# Substitutions in a minibinder against a VRR-NUC domain protein

The target was a VRR-NUC domain-containing protein from Eubacteriales. The site was a largely hydrophobic surface made of strands, a neighbouring helix and several glycine-bearing loops.

Target sequence: MRENVIERALRDAIKKQGGWCLKFVSPGTAGVPDRICLLPGGVIAFAELKAPGKHIKDGSLQEFWGKELDRMDFHWCEINTTEDAKALARYLGNLSRLRTGKEVSRRE

Starting minibinder, 86 residues: QGFEDYFEEEEAKEFARKFMEFVEKEAPEYLEELEKAESLEEALEVARRLAKFAREKLKGDEDLARIYAAFAVLIAAYIWEKKKNQ

Folding the sequences together gives this model.
């Protein structure tokens, strides 16, 4: 399974949730997550895509970016499979519907 | 090679251009701070402050404010990468 198949799965799944998955193309040395998911209600997640069996290494720029994004209260995740991509899109879609009042509002 | 050129989608390029115009007009000091940053950690701290500025400036438009907050991170990455490649 190639990384580009996972990328297309994420983009398509986010679009089905009413979102926009954009690609930020940077030099590979920065470790910046190259996928940003945006959904209504101000829902944002940064995604780092890796081929199956590849993982973010300890001490890498990718790990540094993930920790810093998490500290800034951005959703950040490593996506290794099309199943991960669909799960992320579903999670973000649910959050988006909650924030826009489409699915659930709090009683009380 | 401008900030918008780091995006593939034309809509993202348009947002990138509008975000750059916003920062240049409303908060150009953050671009100067990003140029002077001496570590990636410092650059991201500037990005955090720029993101907070955008959220305050655009309160009442939460979606745009959050998009701009995310773009603050991306512009910091953009400036940092350009500096490393010079």
């Amino acid at each position: 399974m190639r990384e580009n198949v996972i990328e297309r799965a994420l983009r398509d799944a986010i679009k089905k949730q009413g979102g926009w998955c954009l690609k930020f193309v940077s030099p590979g040395t920065a470790g910046v997550p190259d996928r940003i998911c945006l959904l209504p209600g101000g829902v944002i997640a940064f995604a780092e895509l890796k081929a199956p069996g590849k993982h973010i290494k300890d001490g890498s720029l990718q790990e540094f970016w993930g920790k810093e994004l998490d500290r800034m209260d951005f959703h950040w995740c490593e996506i290794n499979t099309t199943e991960d991509a669909k799960a992320l899109a579903r999670y973000l879609g649910n959050l988006s519907r909650l924030r826009t009042g489409k699915e659930v509002s709090r009683r009380e | 090679q401008g900030f918008e050129d780091y995006f593939e989608e034309e809509e993202a390029k348009e947002f990138a251009r509008k975000f750059m115009e916003f920062v240049e007009k409303e908060a150009p000091e953050y671009l100067e701070e990003l140029e002077k940053a001496e570590s990636l950690e410092e650059a991201l701290e500037v990005a955090r402050r720029l993101a907070k500025f955008a959220r305050e400036k655009l309160k009442g438009d939460e979606d745009l404010a959050r998009i701009y907050a995310a773009f603050a991170v991306l512009i910091a990455a953009y400036i940092w990468e350009k500096k490393k490649n010079q």

All structures and outcomes here were computed, and none was tested in the laboratory.

In the starting design, the binder's N-terminal loop and first helix lay along target residues Trp20 to Pro27. Its third helix faced the target helix carrying Phe64 and Trp65, and its fourth crossed the site from the target's Gly41 to Pro27. Each trial modified the best design so far, called the current lead, and was compared with it. Substitutions were carried forward only where stated.

## Trial 1: A77H

Binder Ala77, in the fourth helix, rested against target Val32 and Trp65. Replacing it with histidine was predicted to hurt binding. The variant had no reliable bound position, plausibly because an imidazole ring was too large and polar for the space that a methyl group had occupied.

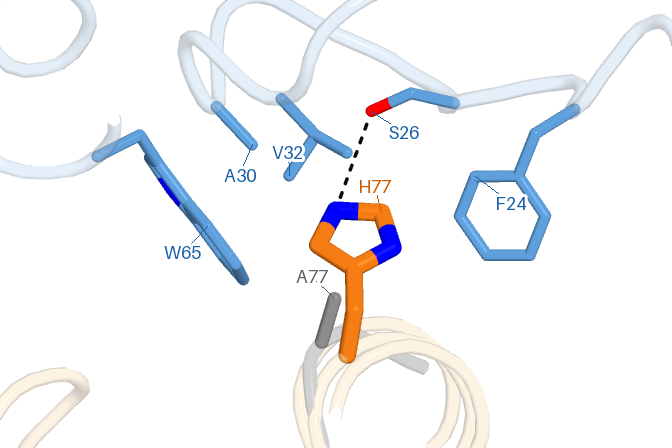
A77H near target Phe24, Val32 and Trp65, with the old side chain in gray, the new one in orange and target residues in blue. Throughout, dashed lines are the polar contacts of just the one model drawn; the discussion ignores those that don't recur across predictions.

## Trial 2: E8W

Glu8, in the binder's N-terminal loop, touched target Val25. The E8W variant was expected to lose affinity. Its placement was uncertain, so the contacts offered no explanation, although a bulky indole may have disturbed the loop's fit.

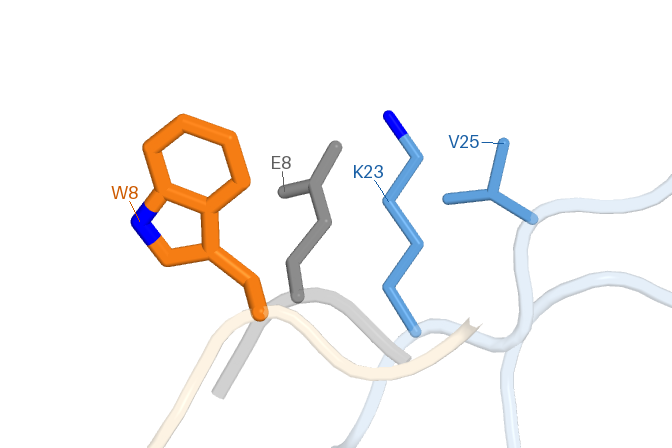
E8W overlaid on the earlier design's pose, beside target Lys23 and Val25.

## Trial 3: E9V

Binder Glu9 lay against target Leu22 and hydrogen-bonded to the backbone of Lys23. E9V weakened predicted binding, and no dependable complex emerged. Valine's side chain cannot accept a hydrogen bond, so the loop probably lost an anchor.

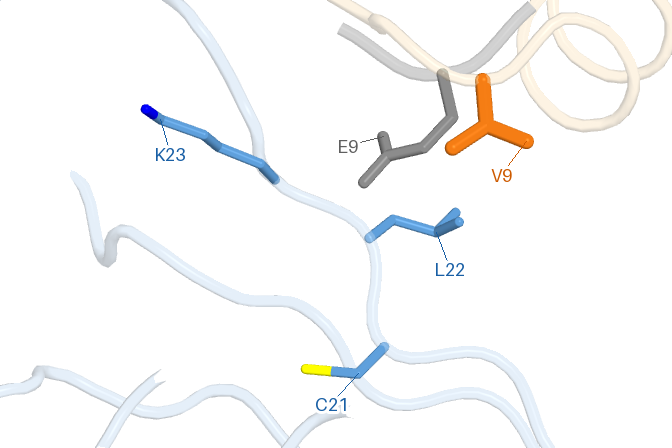
E9V beside target Cys21, Leu22 and Lys23.

## Trial 4: Y6F, E9L, L40T and I67E

Binder Tyr6 ran along target Phe24 to Pro27, and Glu9 held the target's Lys23 backbone. Binder Leu40 met target Leu61, Phe64 and Trp65, while Ile67 grazed target Leu38 and Ile44. The computed change in binding for the four substitutions was a decrease.

The variant could not be placed with confidence. Losing the Glu9 hydrogen bond or putting a charge beside hydrophobic residues could have contributed, but the effects were not separable.

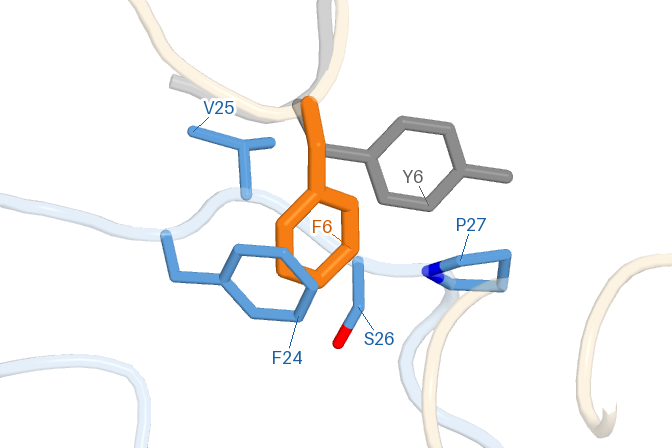
Y6F overlaid on the earlier design's pose, beside target Phe24, Val25, Ser26 and Pro27.

## Trial 5: E62I

Glu62, early in the binder's fourth helix, had no consistent contact with the target. When E62I was applied, modelled binding strengthened greatly, and the variant became the current lead.

Ile62 settled against target Gly42. Elsewhere, binder Glu9 gained a hydrogen bond to target Trp20, and binder Ala12 lost contact with target Leu22. Glycine leaves its backbone exposed, and a nonpolar side chain may have covered that surface more favorably than a carboxylate could.

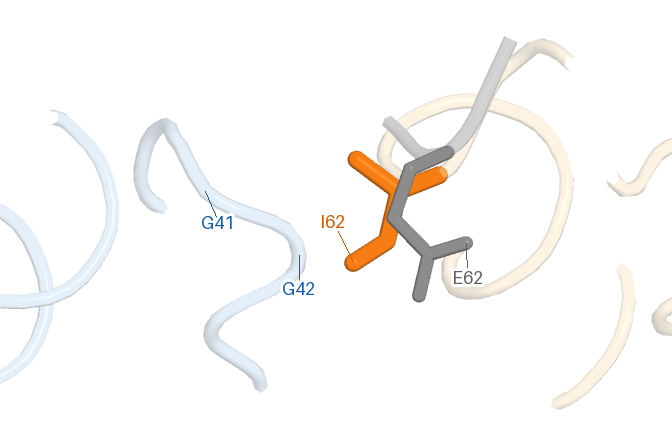
E62I beside target Gly41 and Gly42.

## Trial 6: A12G

Ala12, in the binder's first helix, touched target Trp20. With A12G in place, predicted binding was much weaker than for the current lead, and the bound arrangement was uncertain. Glycine removes a methyl group and tends to loosen helices, and either effect could have mattered in this sequence background.

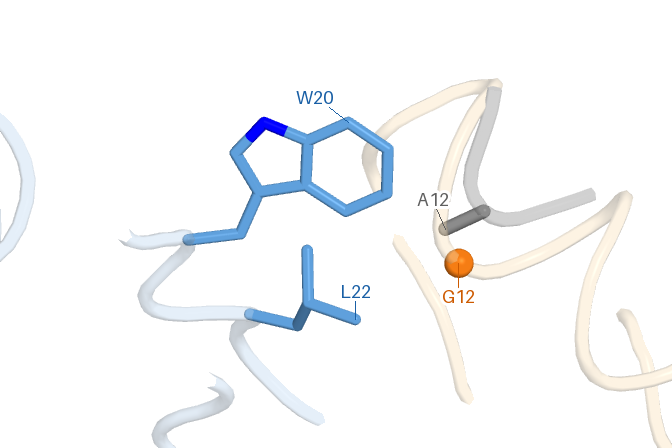
A12G beside target Trp20 and Leu22.

## Trial 7: L40P

Leu40, in the binder's third helix, sat against target Phe64 and Trp65. Proline there was predicted to hurt binding. Pro40 only brushed Phe64, which suggested that its compact ring lacked the reach to cover the aromatic pair.

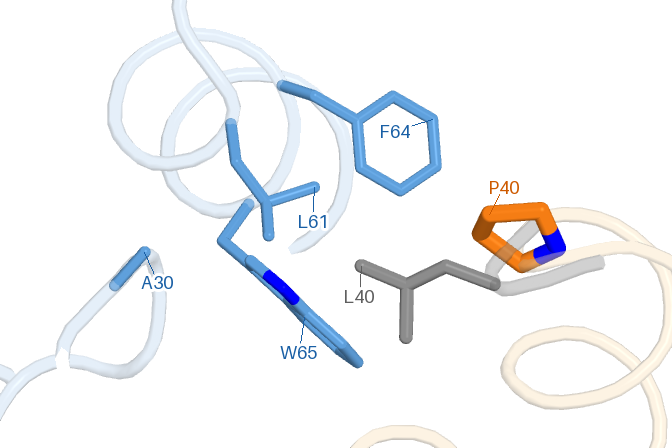
L40P near target Leu61, Phe64 and Trp65.

## Trial 8: L74M

Leu74, in the binder's fourth helix, contacted target Phe24 and Ile36. The L74M variant was expected to lose a great deal of affinity, and it gave no trustworthy complex. Methionine is also hydrophobic, so the result hinted that leucine's particular shape mattered.

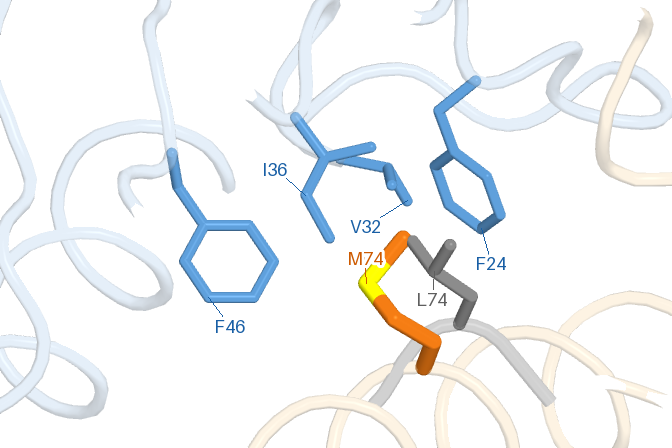
L74M among target Phe24, Val32, Ile36 and Phe46.

## Trial 9: E11N, A12G, F15L and A51S

Binder Glu11, Ala12 and Phe15 all touched target Trp20, whereas Ala51, in the third helix, had no lasting target contact. Together, the four substitutions strengthened predicted binding, and all were carried forward.

Asn11 and Leu15 stayed on Trp20, Gly12 grazed target Leu22, and Ser51 remained uninvolved in the interface. Binder Glu8 gained a backbone-to-backbone hydrogen bond with target Lys23. Binder Glu9 traded its bond to Trp20 for one to the Lys23 backbone and gained contact with Leu22.

The reshaped first helix may have let the loop pair more closely with the target strand. No single substitution could be credited, and A12G, so costly alone, was at least tolerated in this combination.

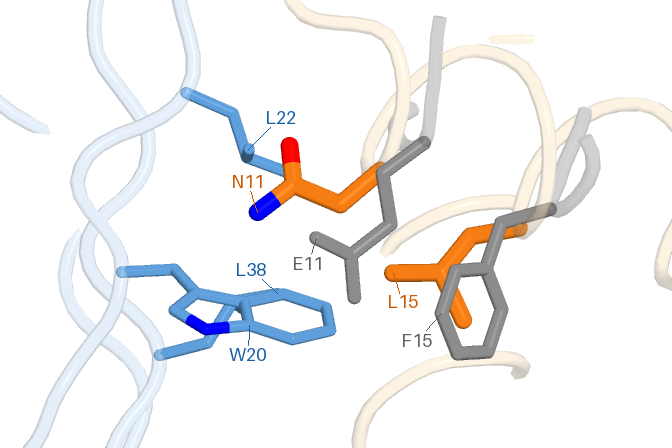
F15L and E11N near target Trp20, Leu22 and Leu38.

## Trial 10: N11L

The binder's new Asn11 lay against target Trp20. For N11L, the computed change in binding was a large decrease, with no well-defined bound position. Both glutamate and asparagine had been accommodated here, so the position may have needed a polar side chain despite its aromatic neighbour.

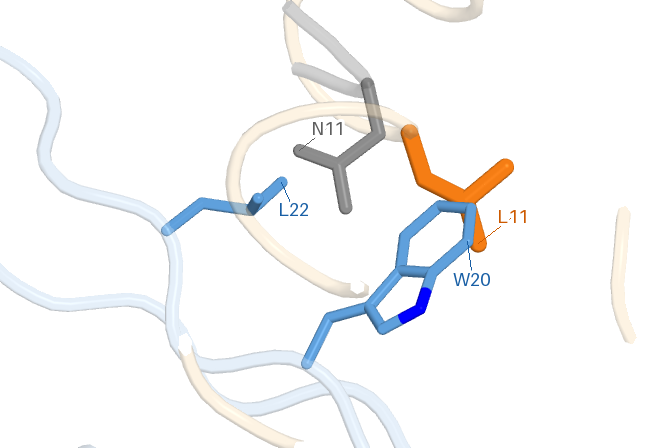
N11L overlaid on the earlier design's pose, beside target Trp20 and Leu22.

## Trial 11: Y6L, L40T, D63L and E81Q

Binder Tyr6 covered target Phe24, Ser26 and Pro27 and shared a backbone hydrogen bond with Val25, while binder Leu40 touched target Phe64. Binder Asp63 hydrogen-bonded to the target backbone at Gly41 and Gly42, as Glu81 did at Gly28. When the four substitutions were applied, modelled binding weakened sharply.

Leu6 kept Phe24 and the backbone bond but lost Ser26 and Pro27, and Thr40 still touched Phe64. Leu63 rested on Gly42, and Gln81 on target Thr29 and Ala30, both without the earlier hydrogen bonds. Binder Phe3, Glu41 and Ile62 also lost contacts. These losses apparently outweighed a new salt bridge from binder Arg48 to target Glu68 and a contact from binder Leu74 to target Val32.

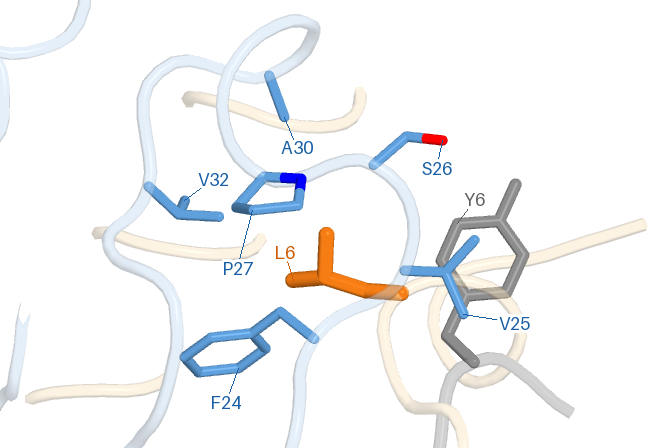
Y6L beside target Phe24, Val25, Ser26 and Pro27.

## Trial 12: L74D

In the current lead, binder Leu74 nestled among target Phe24, Ile36 and Phe46. With L74D in place, predicted binding was far weaker, and the binder could not be reliably positioned. The likely cause was the cost of taking a carboxylate out of water into a nonpolar pocket.

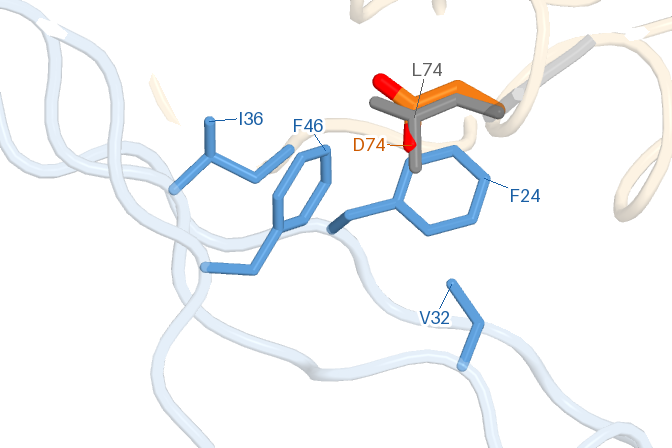
L74D overlaid on the earlier design's pose, among target Phe24, Ile36 and Phe46.

## Trial 13: D63L

Binder Asp63, hydrogen-bonded to the backbone of target Gly41 and Gly42, was now replaced on its own. D63L was predicted to hurt binding severely. Leu63 merely skimmed target Leu39 and Gly42, and binder Ile62 lost contact with Gly41. The missing hydrogen bonds had probably held this end of the helix to the target loop.

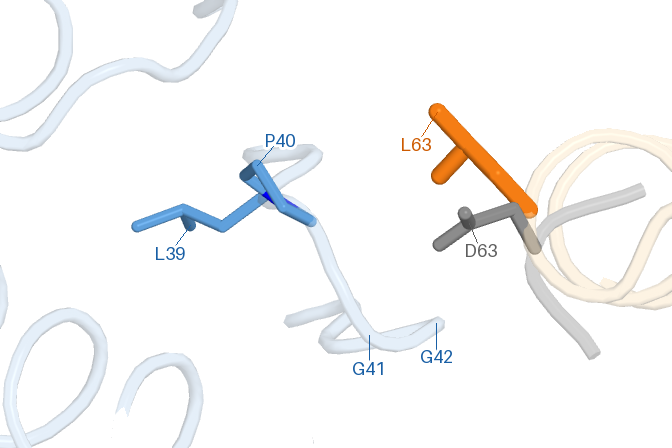
D63L beside target Leu39, Pro40, Gly41 and Gly42.

## Trial 14: F7R, E8Q, E9K and A70S

Binder Phe7 covered target Leu22 and Phe24. Binder Glu8 and Glu9 both bonded to the target's Lys23 backbone, and Glu9 also formed a salt bridge with target Arg35. Binder Ala70 fitted against target Ile44, Phe46 and Phe74. The combined variant was expected to lose much affinity.

No convincing complex was obtained. Lysine near Arg35 and polar groups on two hydrophobic patches were all plausible liabilities, though none was tested alone.

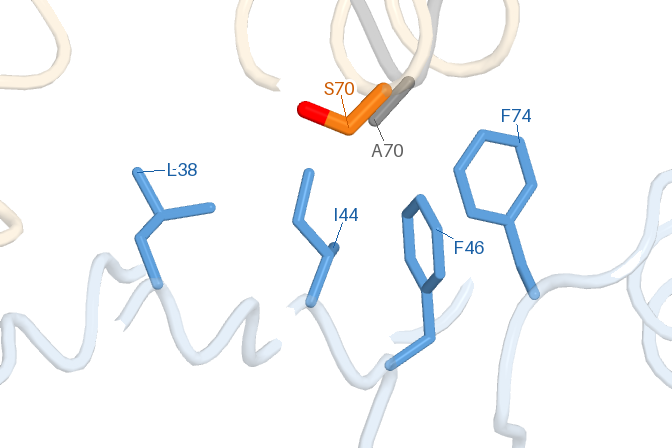
A70S overlaid on the earlier design's pose, near target Ile44, Phe46 and Phe74.

## Trial 15: E8M, E9K, R66Q and E81K

Binder Glu8 and Glu9 lay along target Lys23, with Glu9 paired to target Arg35. Binder Arg66 touched target Gly42 and Ile44, and Glu81 bonded to the target's Gly28 backbone. The four substitutions greatly weakened predicted binding and left the binder's position in doubt. As in the previous trial, E9K may have turned attraction to Arg35 into repulsion, but its share of the loss was unknown.

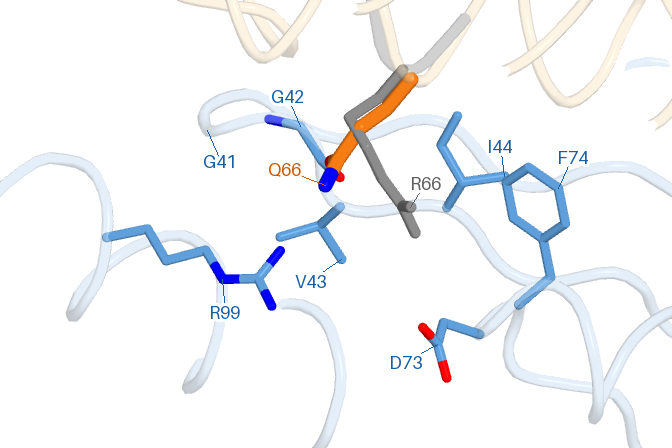
R66Q overlaid on the earlier design's pose, near target Gly42, Ile44, Phe74 and Arg99.

## Trial 16: D63I

This substitution put isoleucine in place of binder Asp63, the hydrogen-bond partner of target Gly41 and Gly42. The computed change in binding was a large decrease.

Ile63 touched both glycines and binder Arg66 gained a bond to the Gly41 backbone, while binder Ile62 lost its Gly41 contact. As with leucine, nonpolar contact seemed unable to replace the aspartate's hydrogen bonds.

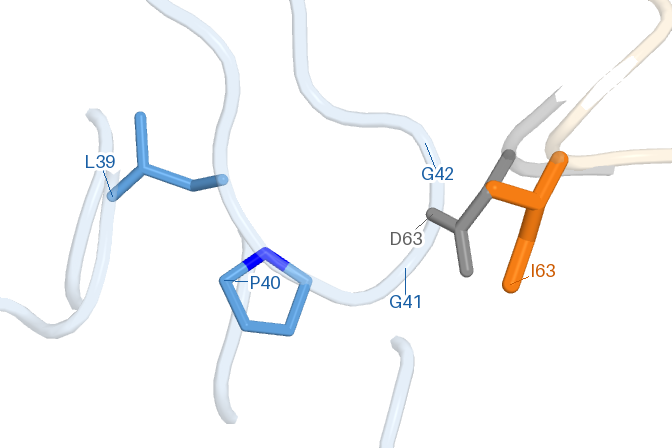
D63I beside target Leu39, Pro40, Gly41 and Gly42.

## Trial 17: R66E

Binder Arg66 rested on target Gly42 and Ile44, and in the starting design it had been close to target Arg99. When R66E was applied, modelled binding strengthened, and the variant became the current lead.

Glu66 kept the Gly42 and Ile44 contacts. Binder Arg55 and Ala69 now reached target Phe74, and binder Glu81 reached target Thr29, although binder Ala70 lost Ile44. Reversing the charge may have eased repulsion near Arg99 and let the helices settle differently.

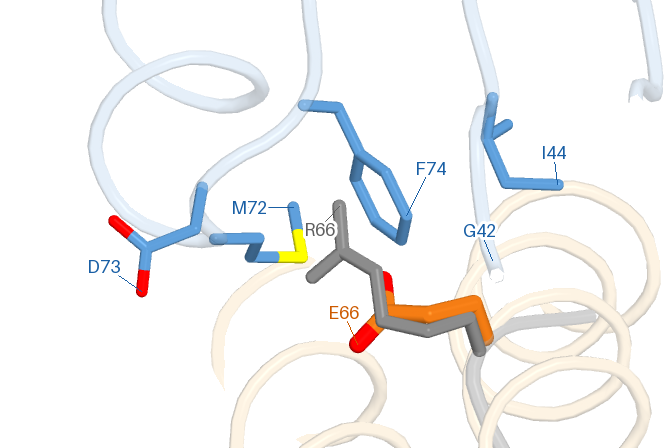
R66E near target Gly42, Ile44 and Phe74.

## Trial 18: L74I

Binder Leu74 now lay against target Phe24 and Phe46. With L74I in place, predicted binding was weaker than for the current lead.

Ile74 kept both partners, but binder Phe3 left target Phe24, binder Ile67 left target Leu38, and binder Glu81 lost a hydrogen bond to target Thr29. Branching nearer the backbone may have shifted how the helix sat.

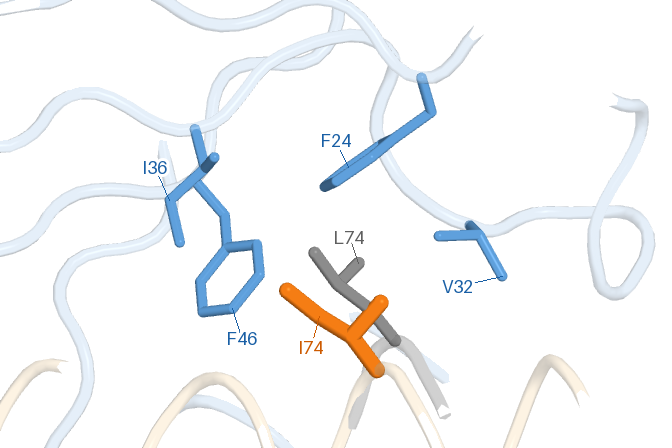
L74I among target Phe24, Val32, Ile36 and Phe46.

## Trial 19: E66D

Binder Glu66 contacted target Gly42 and Ile44. Shortening it to aspartate was predicted to hurt binding greatly. Asp66 kept Gly42 but no longer reached Ile44. Arginine and glutamate had both spanned that distance, so length appeared to matter as well as charge. Aspartate's lower helix propensity may also have contributed.

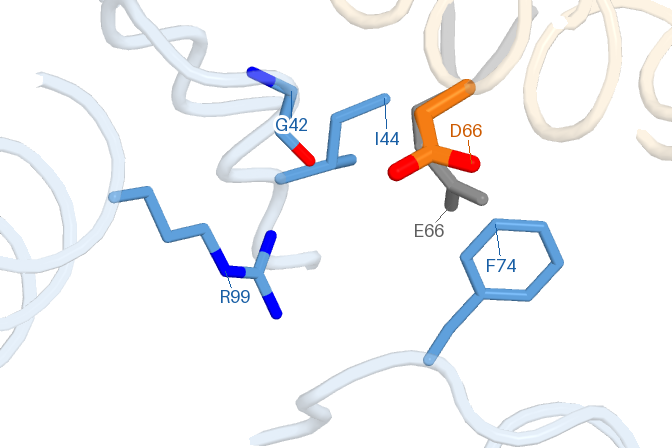
E66D near target Gly42, Ile44, Phe74 and Arg99.

## The design with E11N, A12G, F15L, A51S, E62I and R66E

The best design overall was the variant from trial 17, whose predicted binding was far stronger than that of the starting design.

Final sequence: QGFEDYFEEENGKELARKFMEFVEKEAPEYLEELEKAESLEEALEVARRLSKFAREKLKGDIDLAEIYAAFAVLIAAYIWEKKKNQ

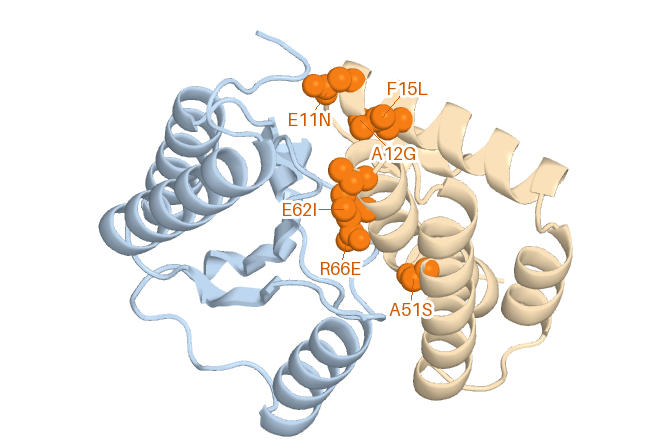
The whole final complex, with the target in pale blue, the binder in pale orange and the side chains that differ from the start as orange spheres.

## What the target wanted from a binder

At the centre of the site, the predictions favored closely fitted hydrophobic side chains. Leucine at binder position 74, against target Phe24 and Phe46, outperformed isoleucine, methionine and aspartate, and alanine suited position 77 better than histidine. Binder Ala70, Val73, Leu40 and Leu44 extended this surface onto the target helix, where proline at position 40 was unfavorable.

At the target's Gly41 and Gly42, the predictions favored a different chemistry at each of three binder positions: nonpolar isoleucine at 62, hydrogen-bonding aspartate at 63, and glutamate at 66, an acid long enough to reach target Ile44. Hydrophobic residues at 63 and a shorter acid at 66 fared badly.

Along target Trp20 to Pro27, the favored designs kept the binder's aromatic Tyr6 and Phe7 and its acidic Glu8 and Glu9, with hydrogen bonds to the target backbone. Binder Asn11 and Leu15 flanked Trp20, but they and Gly12 were supported only as part of a combined change. The predictions argued against hydrophobic replacements at binder positions 8, 9 and 11, against glycine at 12 on its own and, less directly, against positive charge near target Arg35.